Fitting a Nanobody to a DUF2185 Protein

The surface our binder covers is a patch of strands and loops where aromatic and aliphatic side chains lie among acidic ones. It belongs to a DUF2185 domain-containing protein from Bacteroidota, and the binder is a nanobody. Every structure and every change in binding described here is a computer prediction, with nothing measured.

The target sequence: MSKQFKENLDTAVFTSNYIMKENYPVVYVVHHEDGTWDFWGEQIIDESEIIVVSLRQILDIDPTILELNDLPVAFTAMRKSREDPWMVASKN

The starting nanobody: QVQLQESGGGLVQPGGSLRLSCAASGSLSRFLRLGWYRQPPGKQREWVATIILETLAIYADSVKGRFAISRDNAKNTVYLQMNDLKPEDTAVYYCNAEFKLRDSWGQGTQVTVSS

The predicted pose of the binder on its target:
Amino acid sequence: MSKQFKENLDTAVFTSNYIMKENYPVVYVVHHEDGTWDFWGEQIIDESEIIVVSLRQILDIDPTILELNDLPVAFTAMRKSREDPWMVASKN
Amino acid sequence: QVQLQESGGGLVQPGGSLRLSCAASGSLSRFLRLGWYRQPPGKQREWVATIILETLAIYADSVKGRFAISRDNAKNTVYLQMNDLKPEDTAVYYCNAEFKLRDSWGQGTQVTVSS
């Protein structure tokens, strides 16, 4: 069976300009208690650098995110680079 | 880290209303998410409501249609309007502010719904 997220590919998700415009890797992923998703790079950012995109757009930029399709709410995933495995933990 | 302080809790009869406030010691605009959580007696803390980027409000199914989250950036305050309260809404309510894996939590305010 192919991996897929439970969310529609048109689902709004949160990320930064560094990910979408500057080709930095996604290294922090959060599946929040409210059901929303964040995809971050290593960069320190402020609110002005947050952008809302579709889940489809994130998967187009970084297909390795499909590995997290079953990450439960209130969990995070972190890695050092696109080539490193995800390390999963609860948010506490 | 910003300091958060909840207020507005108390004892209310079923069907009643309360408005909780969460005052922040600094600007709320630097946070992606502002939210309310609650811990019922003897249970784990559970998510109640979130407001994201000032406009997107999301609610747990158990409170949808009865609770409303809002924010006032000029006052650095987050609100939770709770209507049609039920005994199962009894809990300590906590305010939360979050940005990129960093959380700030309030100390909580007790809400008790009892006849």
């Amino acid at each position: 069976m192919s991996k897929q997220f439970k969310e529609n590919l048109d689902t709004a998700v949160f990320t930064s300009n560094y990910i979408m415009k500057e080709n930095y890797p996604v290294v922090y992923v959060v599946h929040h208690e409210d059901g929303t998703w964040d995809f971050w790079g290593e960069q320190i950012i402020d609110e002005s650098e947050i952008i809302v995109v579709s889940l489809r757009q994130i998967l187009d930029i970084d297909p390795t995110i499909l590995e997290l399709n079953d990450l439960p709410v209130a969990f995070t995933a972190m890695r050092k680079s696109r080539e490193d495995p995800w390390m999963v933990a609860s948010k506490n | 880290q910003v300091q958060l302080q909840e207020s507005g809790g108390g004892l209310v009869q079923p069907g009643g209303s309360l408005r909780l406030s969460c005052a922040a010691s600094g600007s709320l605009s630097r946070f992606l998410r502002l939210g309310w959580y609650r811990q019922p007696p003897g249970k784990q803390r559970e998510w109640v409501a979130t407001i994201i980027l000032e406009t997107l409000a999301i609610y747990a199914d158990s409170v949808k249609g009865r609770f409303a989250i809002s924010r006032d950036n000029a006052k650095n305050t987050v609100y939770l309007q709770m209507n049609d309260l039920k005994p199962e809404d009894t809990a300590v309510y906590y305010c939360n502010a979050e940005f990129k894996l960093r959380d700030s939590w309030g100390q909580g305010t007790q809400v008790t719904v009892s006849s």

Numbering runs sequentially along each chain, without an antibody scheme. In the binder's CDR1, Leu32 rests on target Phe14, Trp40 and Ile50, while Arg33 pairs with target Asp34 and Asp38. CDR2 and the framework gather around target Glu33 and Asp34, and CDR3 covers the area around target Ile45. Each step edits the best design so far, which we call the template.

What happens with serine in place of Glu98 and asparagine in place of Phe99, both in CDR3? The calculation strongly disfavors the pair. Serine removes a negative charge near target Asp38, but asparagine gives up the ring's packing on target Ile45, Asp46 and Ile50, and neither newcomer finds a stable contact. The lost packing probably outweighs any relief from repulsion.

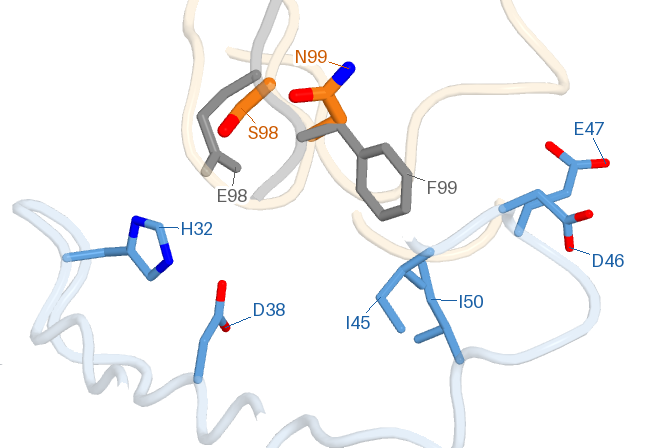
Ser98 and Asn99 near target Asp38, Ile45 and Ile50, with old side chains gray, new ones orange and target residues blue. Only one of the repeated predictions is pictured each time, with dashes for its possible hydrogen bonds; a bond that most other predictions lack is treated as absent in the text.

How about lysine in place of Arg30 in CDR1, with alanine in place of Lys100 in CDR3? This is favored, and becomes the template. Position 30 still only grazes target Glu47. Alanine keeps the packing on target Trp40 and Ile45 while dropping hydrogen bonds to the target backbone at Gly41 and Gln43, and binder Phe99 gains contact with target Glu47. Removing a charge beside hydrophobic residues may help, though we cannot separate the edits.

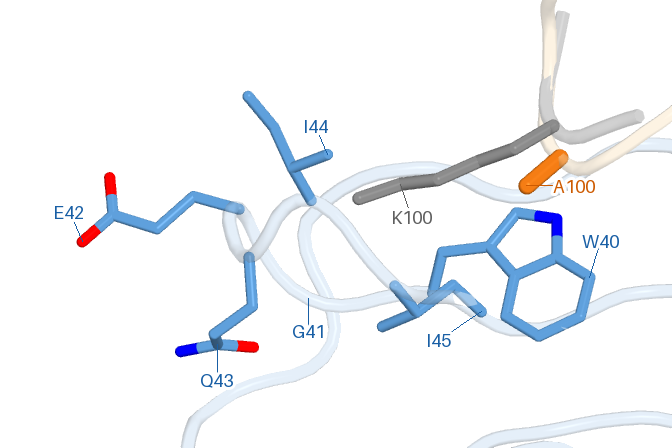
Alanine in place of Lys100, beside target Trp40, Gly41, Gln43 and Ile45.

Suppose we put lysine in place of Arg33 and, in CDR2, phenylalanine in place of Ile52? The result is heavily disfavored, with no reliable placement of the binder. Arginine had hydrogen-bonded to target His32 and Thr36 while bridging both aspartates. Lysine may be unable to span that network, or the new ring may crowd target Phe14 and Thr36, where isoleucine sat.

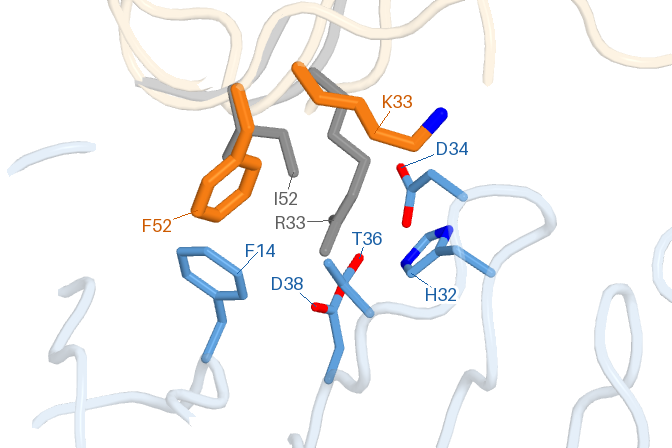
Lys33 and Phe52 laid onto the earlier pose, near target Phe14, His32, Asp34 and Asp38.

What of glutamine in place of Lys30 and leucine in place of Phe99? The calculation favors them, and both carry forward. Glutamine remains at the fringe by target Glu47. Leucine keeps target Ile45, Asp46 and Ile50 but trades Glu47 for Trp40, while binder Leu101 picks up target Met78. A better hydrophobic fit is a plausible reason, although neither edit is tested alone.

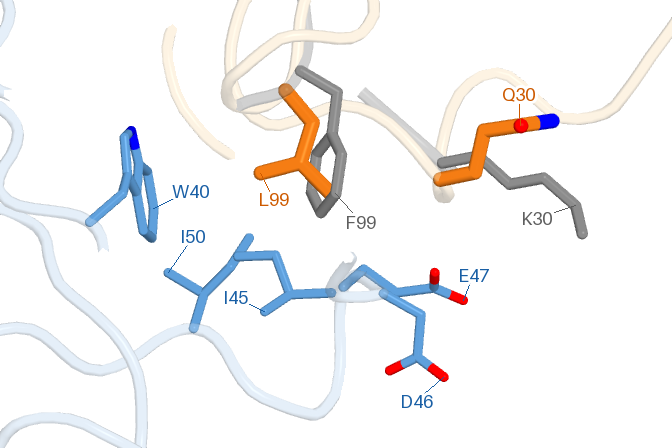
Leu99 and Gln30 with target Trp40, Ile45, Glu47 and Ile50.

How does lysine in place of Ile58 fare in CDR2? It is favored, and joins the template. Lysine lies against target Asp34 as isoleucine did, while binder Thr50 and Ile52 lose their packing on target Asp34 and Thr36, respectively. A positive charge probably suits this acidic loop, though no salt bridge appears.

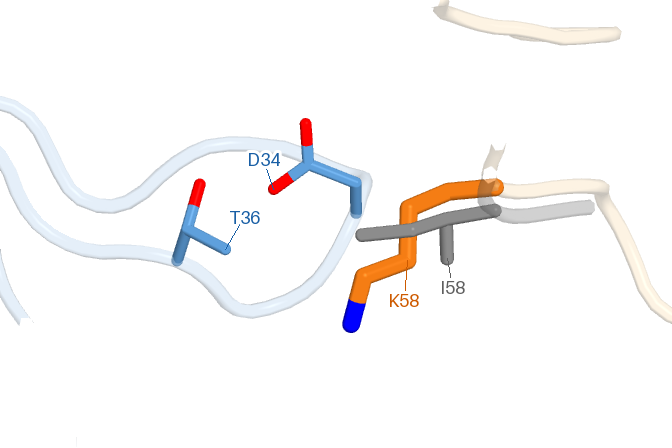
Lysine in place of Ile58, beside target Asp34 and Thr36.

And tyrosine in place of Gln30? The calculation disfavors it, so glutamine stays. Both side chains merely brush target Glu47, and the contacts do not explain the difference.

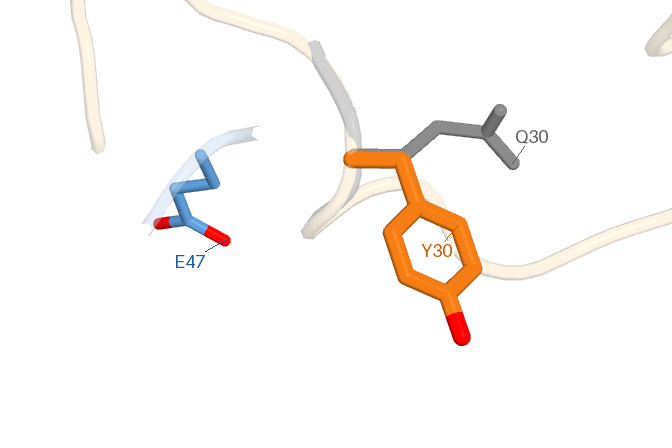
Tyrosine in place of Gln30, near target Glu47.

What follows from phenylalanine in place of both Leu99 and Arg102 in CDR3? This step is strongly disfavored. Position 99 again touches target Glu47 instead of Trp40, and position 102 loses its hydrogen bond to the backbone of target Ile45. A new salt bridge from binder Glu98 to target Lys91 apparently cannot compensate.

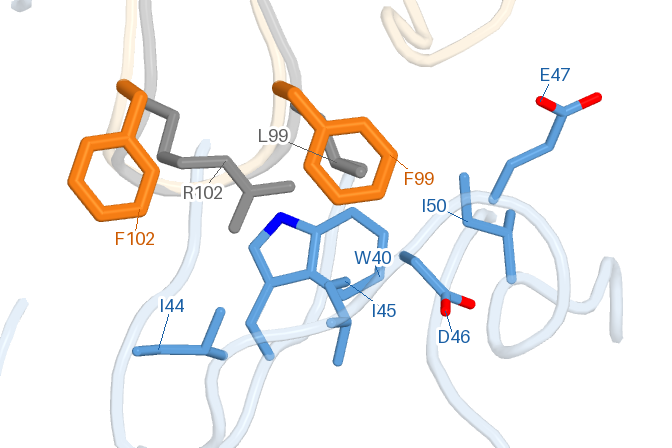
Phe99 and Phe102 with target Trp40, Ile45, Glu47 and Ile50.

What does phenylalanine in place of Ala100 do? The calculation is essentially indifferent, and the template stands. Alanine now touches only target Trp40, whereas the ring also reaches target Tyr28 and Ile45. There is evidently room here, but added contact need not improve predicted binding.

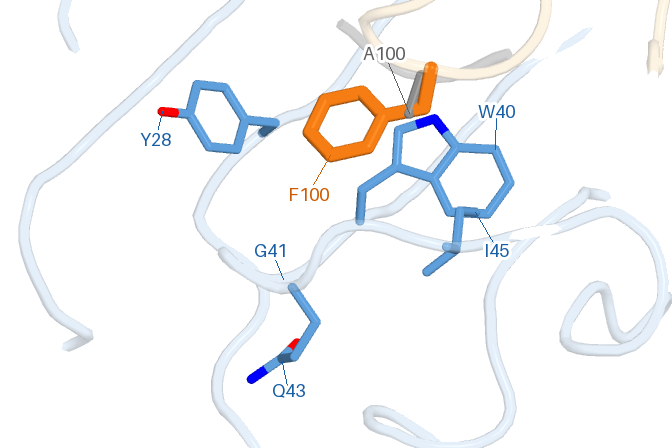
Phenylalanine in place of Ala100, among target Tyr28, Trp40 and Ile45.

Where do we land with threonine in place of Ser29 in CDR1 and isoleucine in place of Arg102? About level with the template, which we keep. Position 29 hardly meets target Glu47 either way, and isoleucine gives up the hydrogen bond to target Ile45. That bond therefore looks dispensable.

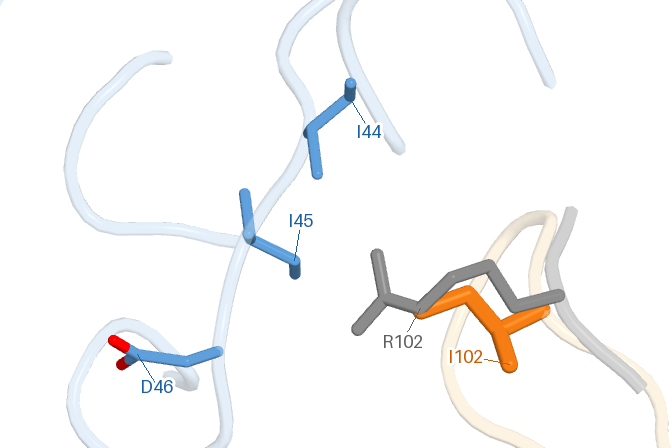
Isoleucine in place of Arg102, near target Ile44, Ile45 and Asp46.

Now consider glutamine in place of Leu32 and histidine in place of Arg102: which way does it go? The pair is disfavored by a wide margin. Glutamine hydrogen-bonds to target Asp38 but leaves Phe14, histidine holds no lasting contact, and binder Leu99 slips off target Trp40 and Ile45. Since the previous step tolerates losing Arg102, suspicion falls on the polar residue at 32.

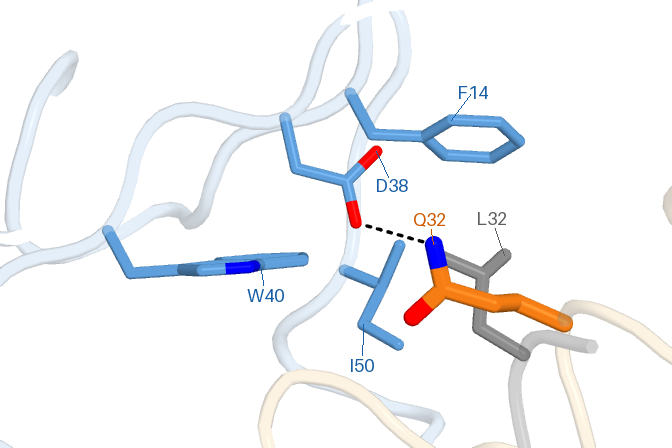
Glutamine in place of Leu32, among target Phe14, Asp38, Trp40 and Ile50.

What about isoleucine in place of Leu32, together with tyrosine in place of Leu99? The calculation weighs heavily against them. Isoleucine loses target Phe14, while tyrosine gains a hydrogen bond to the backbone of target Ile45 but loses Trp40 and Ile50. Either edit could be responsible, and both suggest that shape matters on this hydrophobic patch.

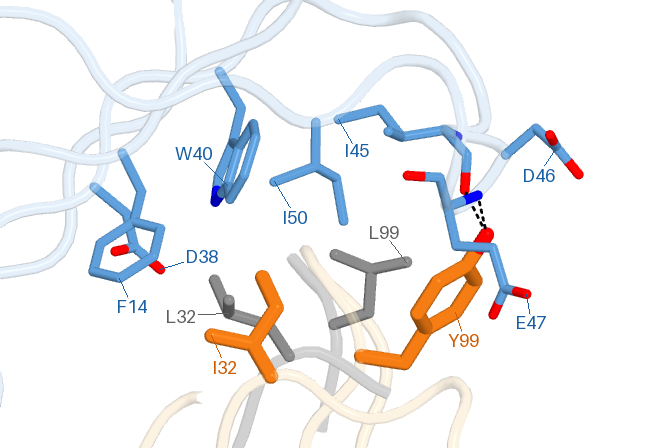
Ile32 and Tyr99 with target Phe14, Trp40, Ile45 and Ile50.

How do valine in place of Leu99 and glycine in place of Arg102 compare with the template? They are sharply disfavored. Neither keeps a steady hold on the target. Valine is probably too short to reach target Trp40, Ile45 and Ile50 as leucine does, and glycine may also loosen the loop.

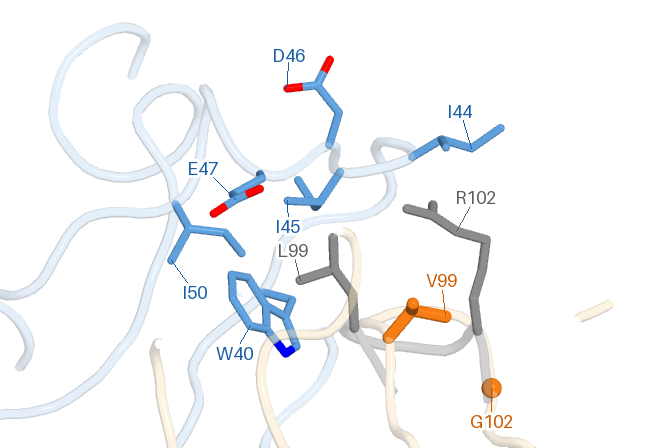
Val99 and Gly102 near target Trp40, Ile45, Asp46 and Ile50.

What if we put methionine in place of both Ala100 and Leu101? The step is neither favored nor disfavored, and is not kept. Met100 adds target Ile45, and Met101 retains target Tyr28 while exchanging Met78 for Val30 and Lys91. Binder Leu99, however, loses target Trp40, so gains and losses may cancel.

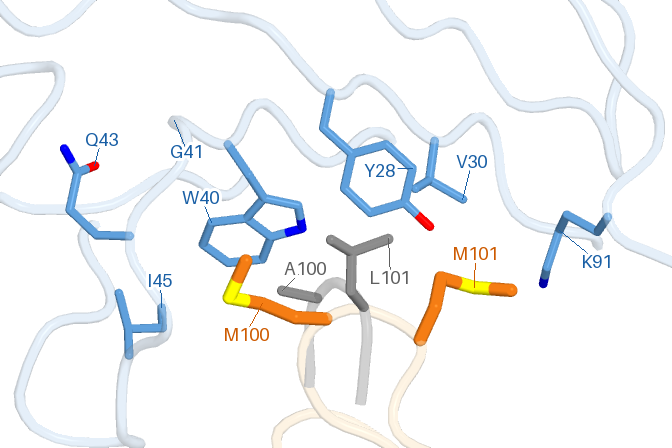
Met100 and Met101 with target Tyr28, Val30, Trp40, Ile45 and Lys91.

What would you expect from arginine in place of Leu32? It is strongly disfavored. Arginine forms a salt bridge with target Glu47, and binder Glu98 forms another with target Lys91. Yet position 32 abandons target Phe14 and Trp40, and binder Leu99 also loses that tryptophan. Charge pairs seem a poor exchange for covering these rings.

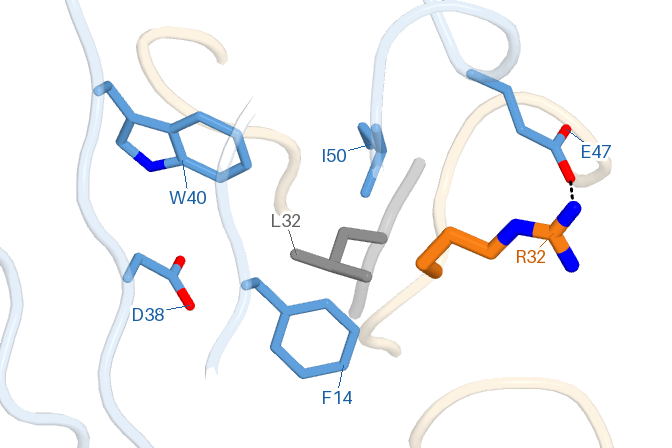
Arginine in place of Leu32, with target Phe14, Trp40, Glu47 and Ile50.

And the reverse exchange next door, leucine in place of Arg33? The calculation greatly disfavors it, and the binder adopts a different pose. Leucine rests on target Val30, without the hydrogen bonds to target His32 and Thr36 or the salt bridges to Asp34 and Asp38. This lone edit suggests that arginine's network sets the binder's orientation.

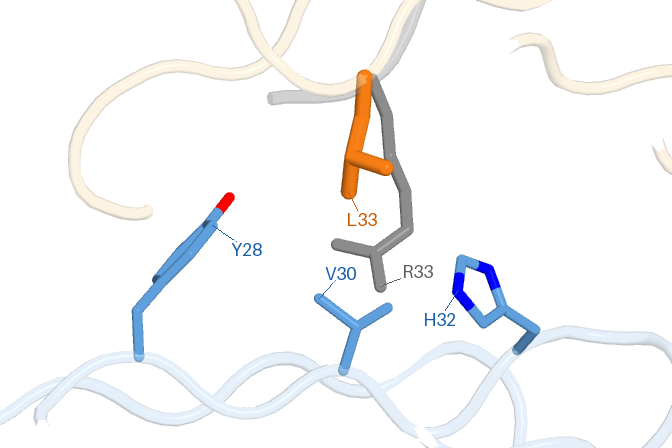
Leucine in place of Arg33, with the old binder laid onto the new pose, near target Tyr28, Val30 and His32.

How does glutamate in place of Arg33 turn out? It is heavily disfavored, and no trustworthy pose emerges. In the old arrangement it would bring a negative charge up to target Asp34 and Asp38, so repulsion probably adds to the loss of arginine's bonds.

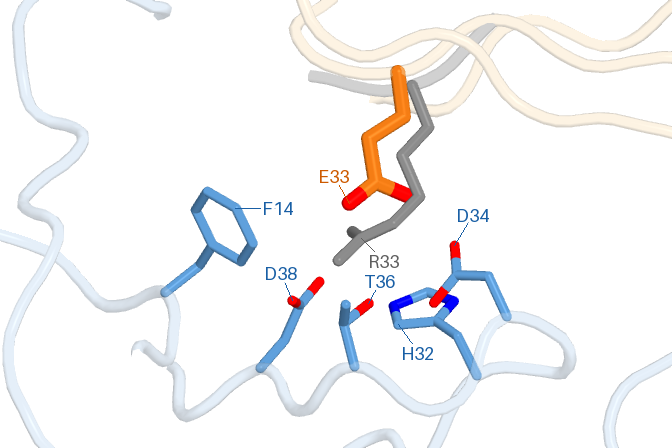
Glutamate in place of Arg33, laid onto the earlier pose beside target His32, Asp34 and Asp38.

What do you make of tyrosine in place of Leu32, with aspartate in place of Ile52? Together they are greatly disfavored. Tyrosine keeps target Phe14, Trp40 and Ile50 and adds a hydrogen bond to Asp38, but binder Arg33 loses its salt bridge to that aspartate, and binder Leu99 comes away from target Trp40 and Ile45. The larger ring may be displacing its neighbors. Meanwhile binder Asp52 sets a charge against target Phe14, on an already acidic surface, so either edit could carry the cost.

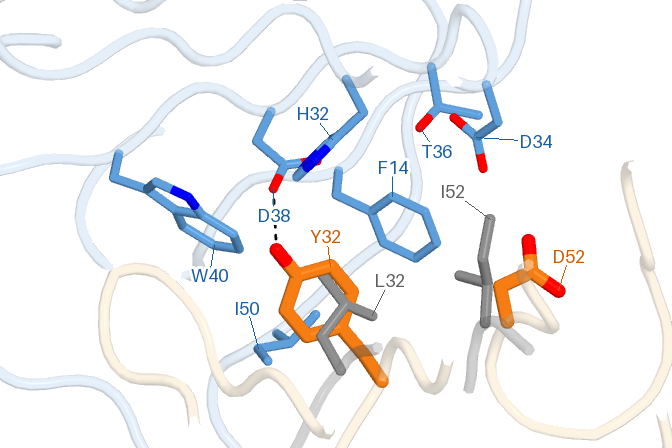
Tyr32 and Asp52 with target Phe14, Asp38, Trp40 and Ile50.

What comes of leucine in place of Arg33 combined with tyrosine in place of Thr50 in CDR2? The calculation strongly disfavors the combination and cannot place the binder with confidence. In the template, threonine only skims target Asp34. Losing arginine's network could account for the result by itself, so we learn little about tyrosine.

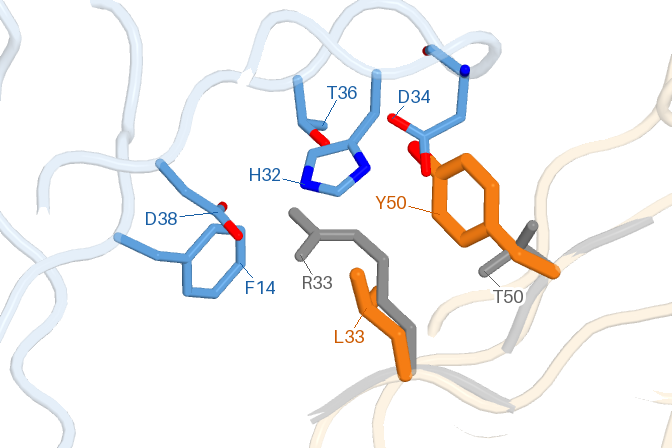
Leu33 and Tyr50 laid onto the earlier pose, near target His32, Asp34, Thr36 and Asp38.

How does the calculation respond to phenylalanine in place of Ser29 and lysine in place of Leu32? It disfavors them sharply. Serine's faint touch on target Glu47 gives way to a ring with no consistent partner. Lysine stays on target Phe14 and Ile50 but leaves Trp40, and binder Leu99 loses target Trp40 and Ile45. A charge on the hydrophobic patch is the likelier cause, in keeping with arginine at this position, though the two edits are not separated.

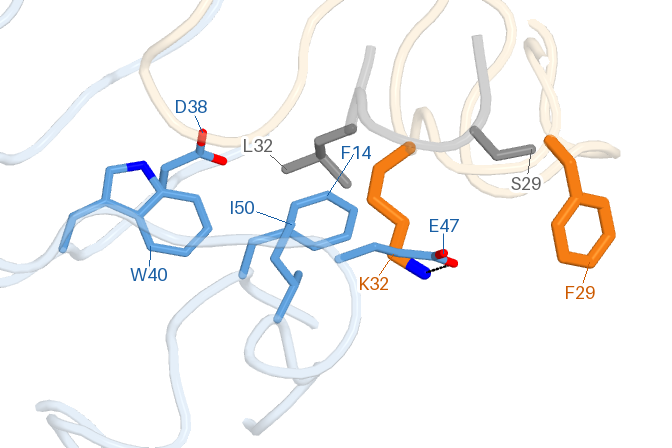
Lys32 and Phe29 near target Phe14, Trp40, Glu47 and Ile50.

The best design overall is the template reached at the fifth step. It has glutamine in place of Arg30, lysine in place of Ile58, leucine in place of Phe99 and alanine in place of Lys100. The calculation strongly favors it over the starting nanobody and predicts its interface with confidence.

Its sequence: QVQLQESGGGLVQPGGSLRLSCAASGSLSQFLRLGWYRQPPGKQREWVATIILETLAKYADSVKGRFAISRDNAKNTVYLQMNDLKPEDTAVYYCNAELALRDSWGQGTQVTVSS

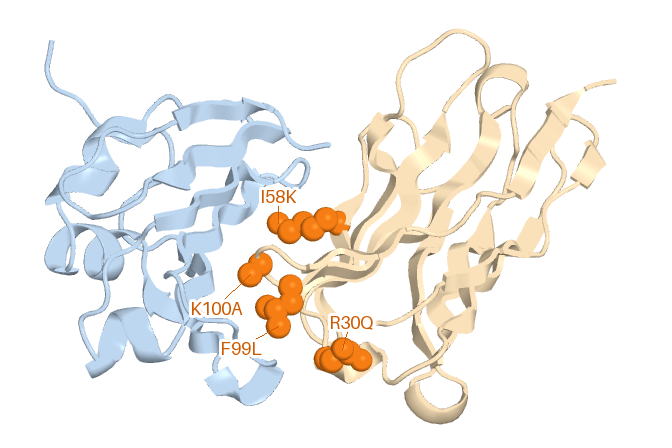
The whole final complex, with the target pale blue, the binder pale orange and the side chains that differ from the start as orange spheres.

So what does this target want from a binder? On its acidic side, the predictions favor arginine at binder position 33, bridging target Asp34 and Asp38 and hydrogen-bonding to His32 and Thr36. Every step that replaces it changes the pose or leaves it uncertain. They also favor lysine over isoleucine at 58, beside target Asp34. Framework Tyr37 and Trp47 of the binder lie against the same loop, though no edit tests them.

On the hydrophobic side, the predictions favor leucine at both 32 and 99, together covering target Phe14, Trp40, Ile45 and Ile50. Nonpolar residues suit binder positions 100 and 101, with latitude in size at 100 but no computed gain from extra bulk. At the rim, glutamine is preferred to tyrosine at 30, and the backbone hydrogen bond from binder Arg102 appears optional. The predictions argue against charged, polar or differently shaped replacements for the two leucines, although most of those come paired with another edit, and against gaining a hydrogen bond or salt bridge at the price of packing on target Phe14 and Trp40.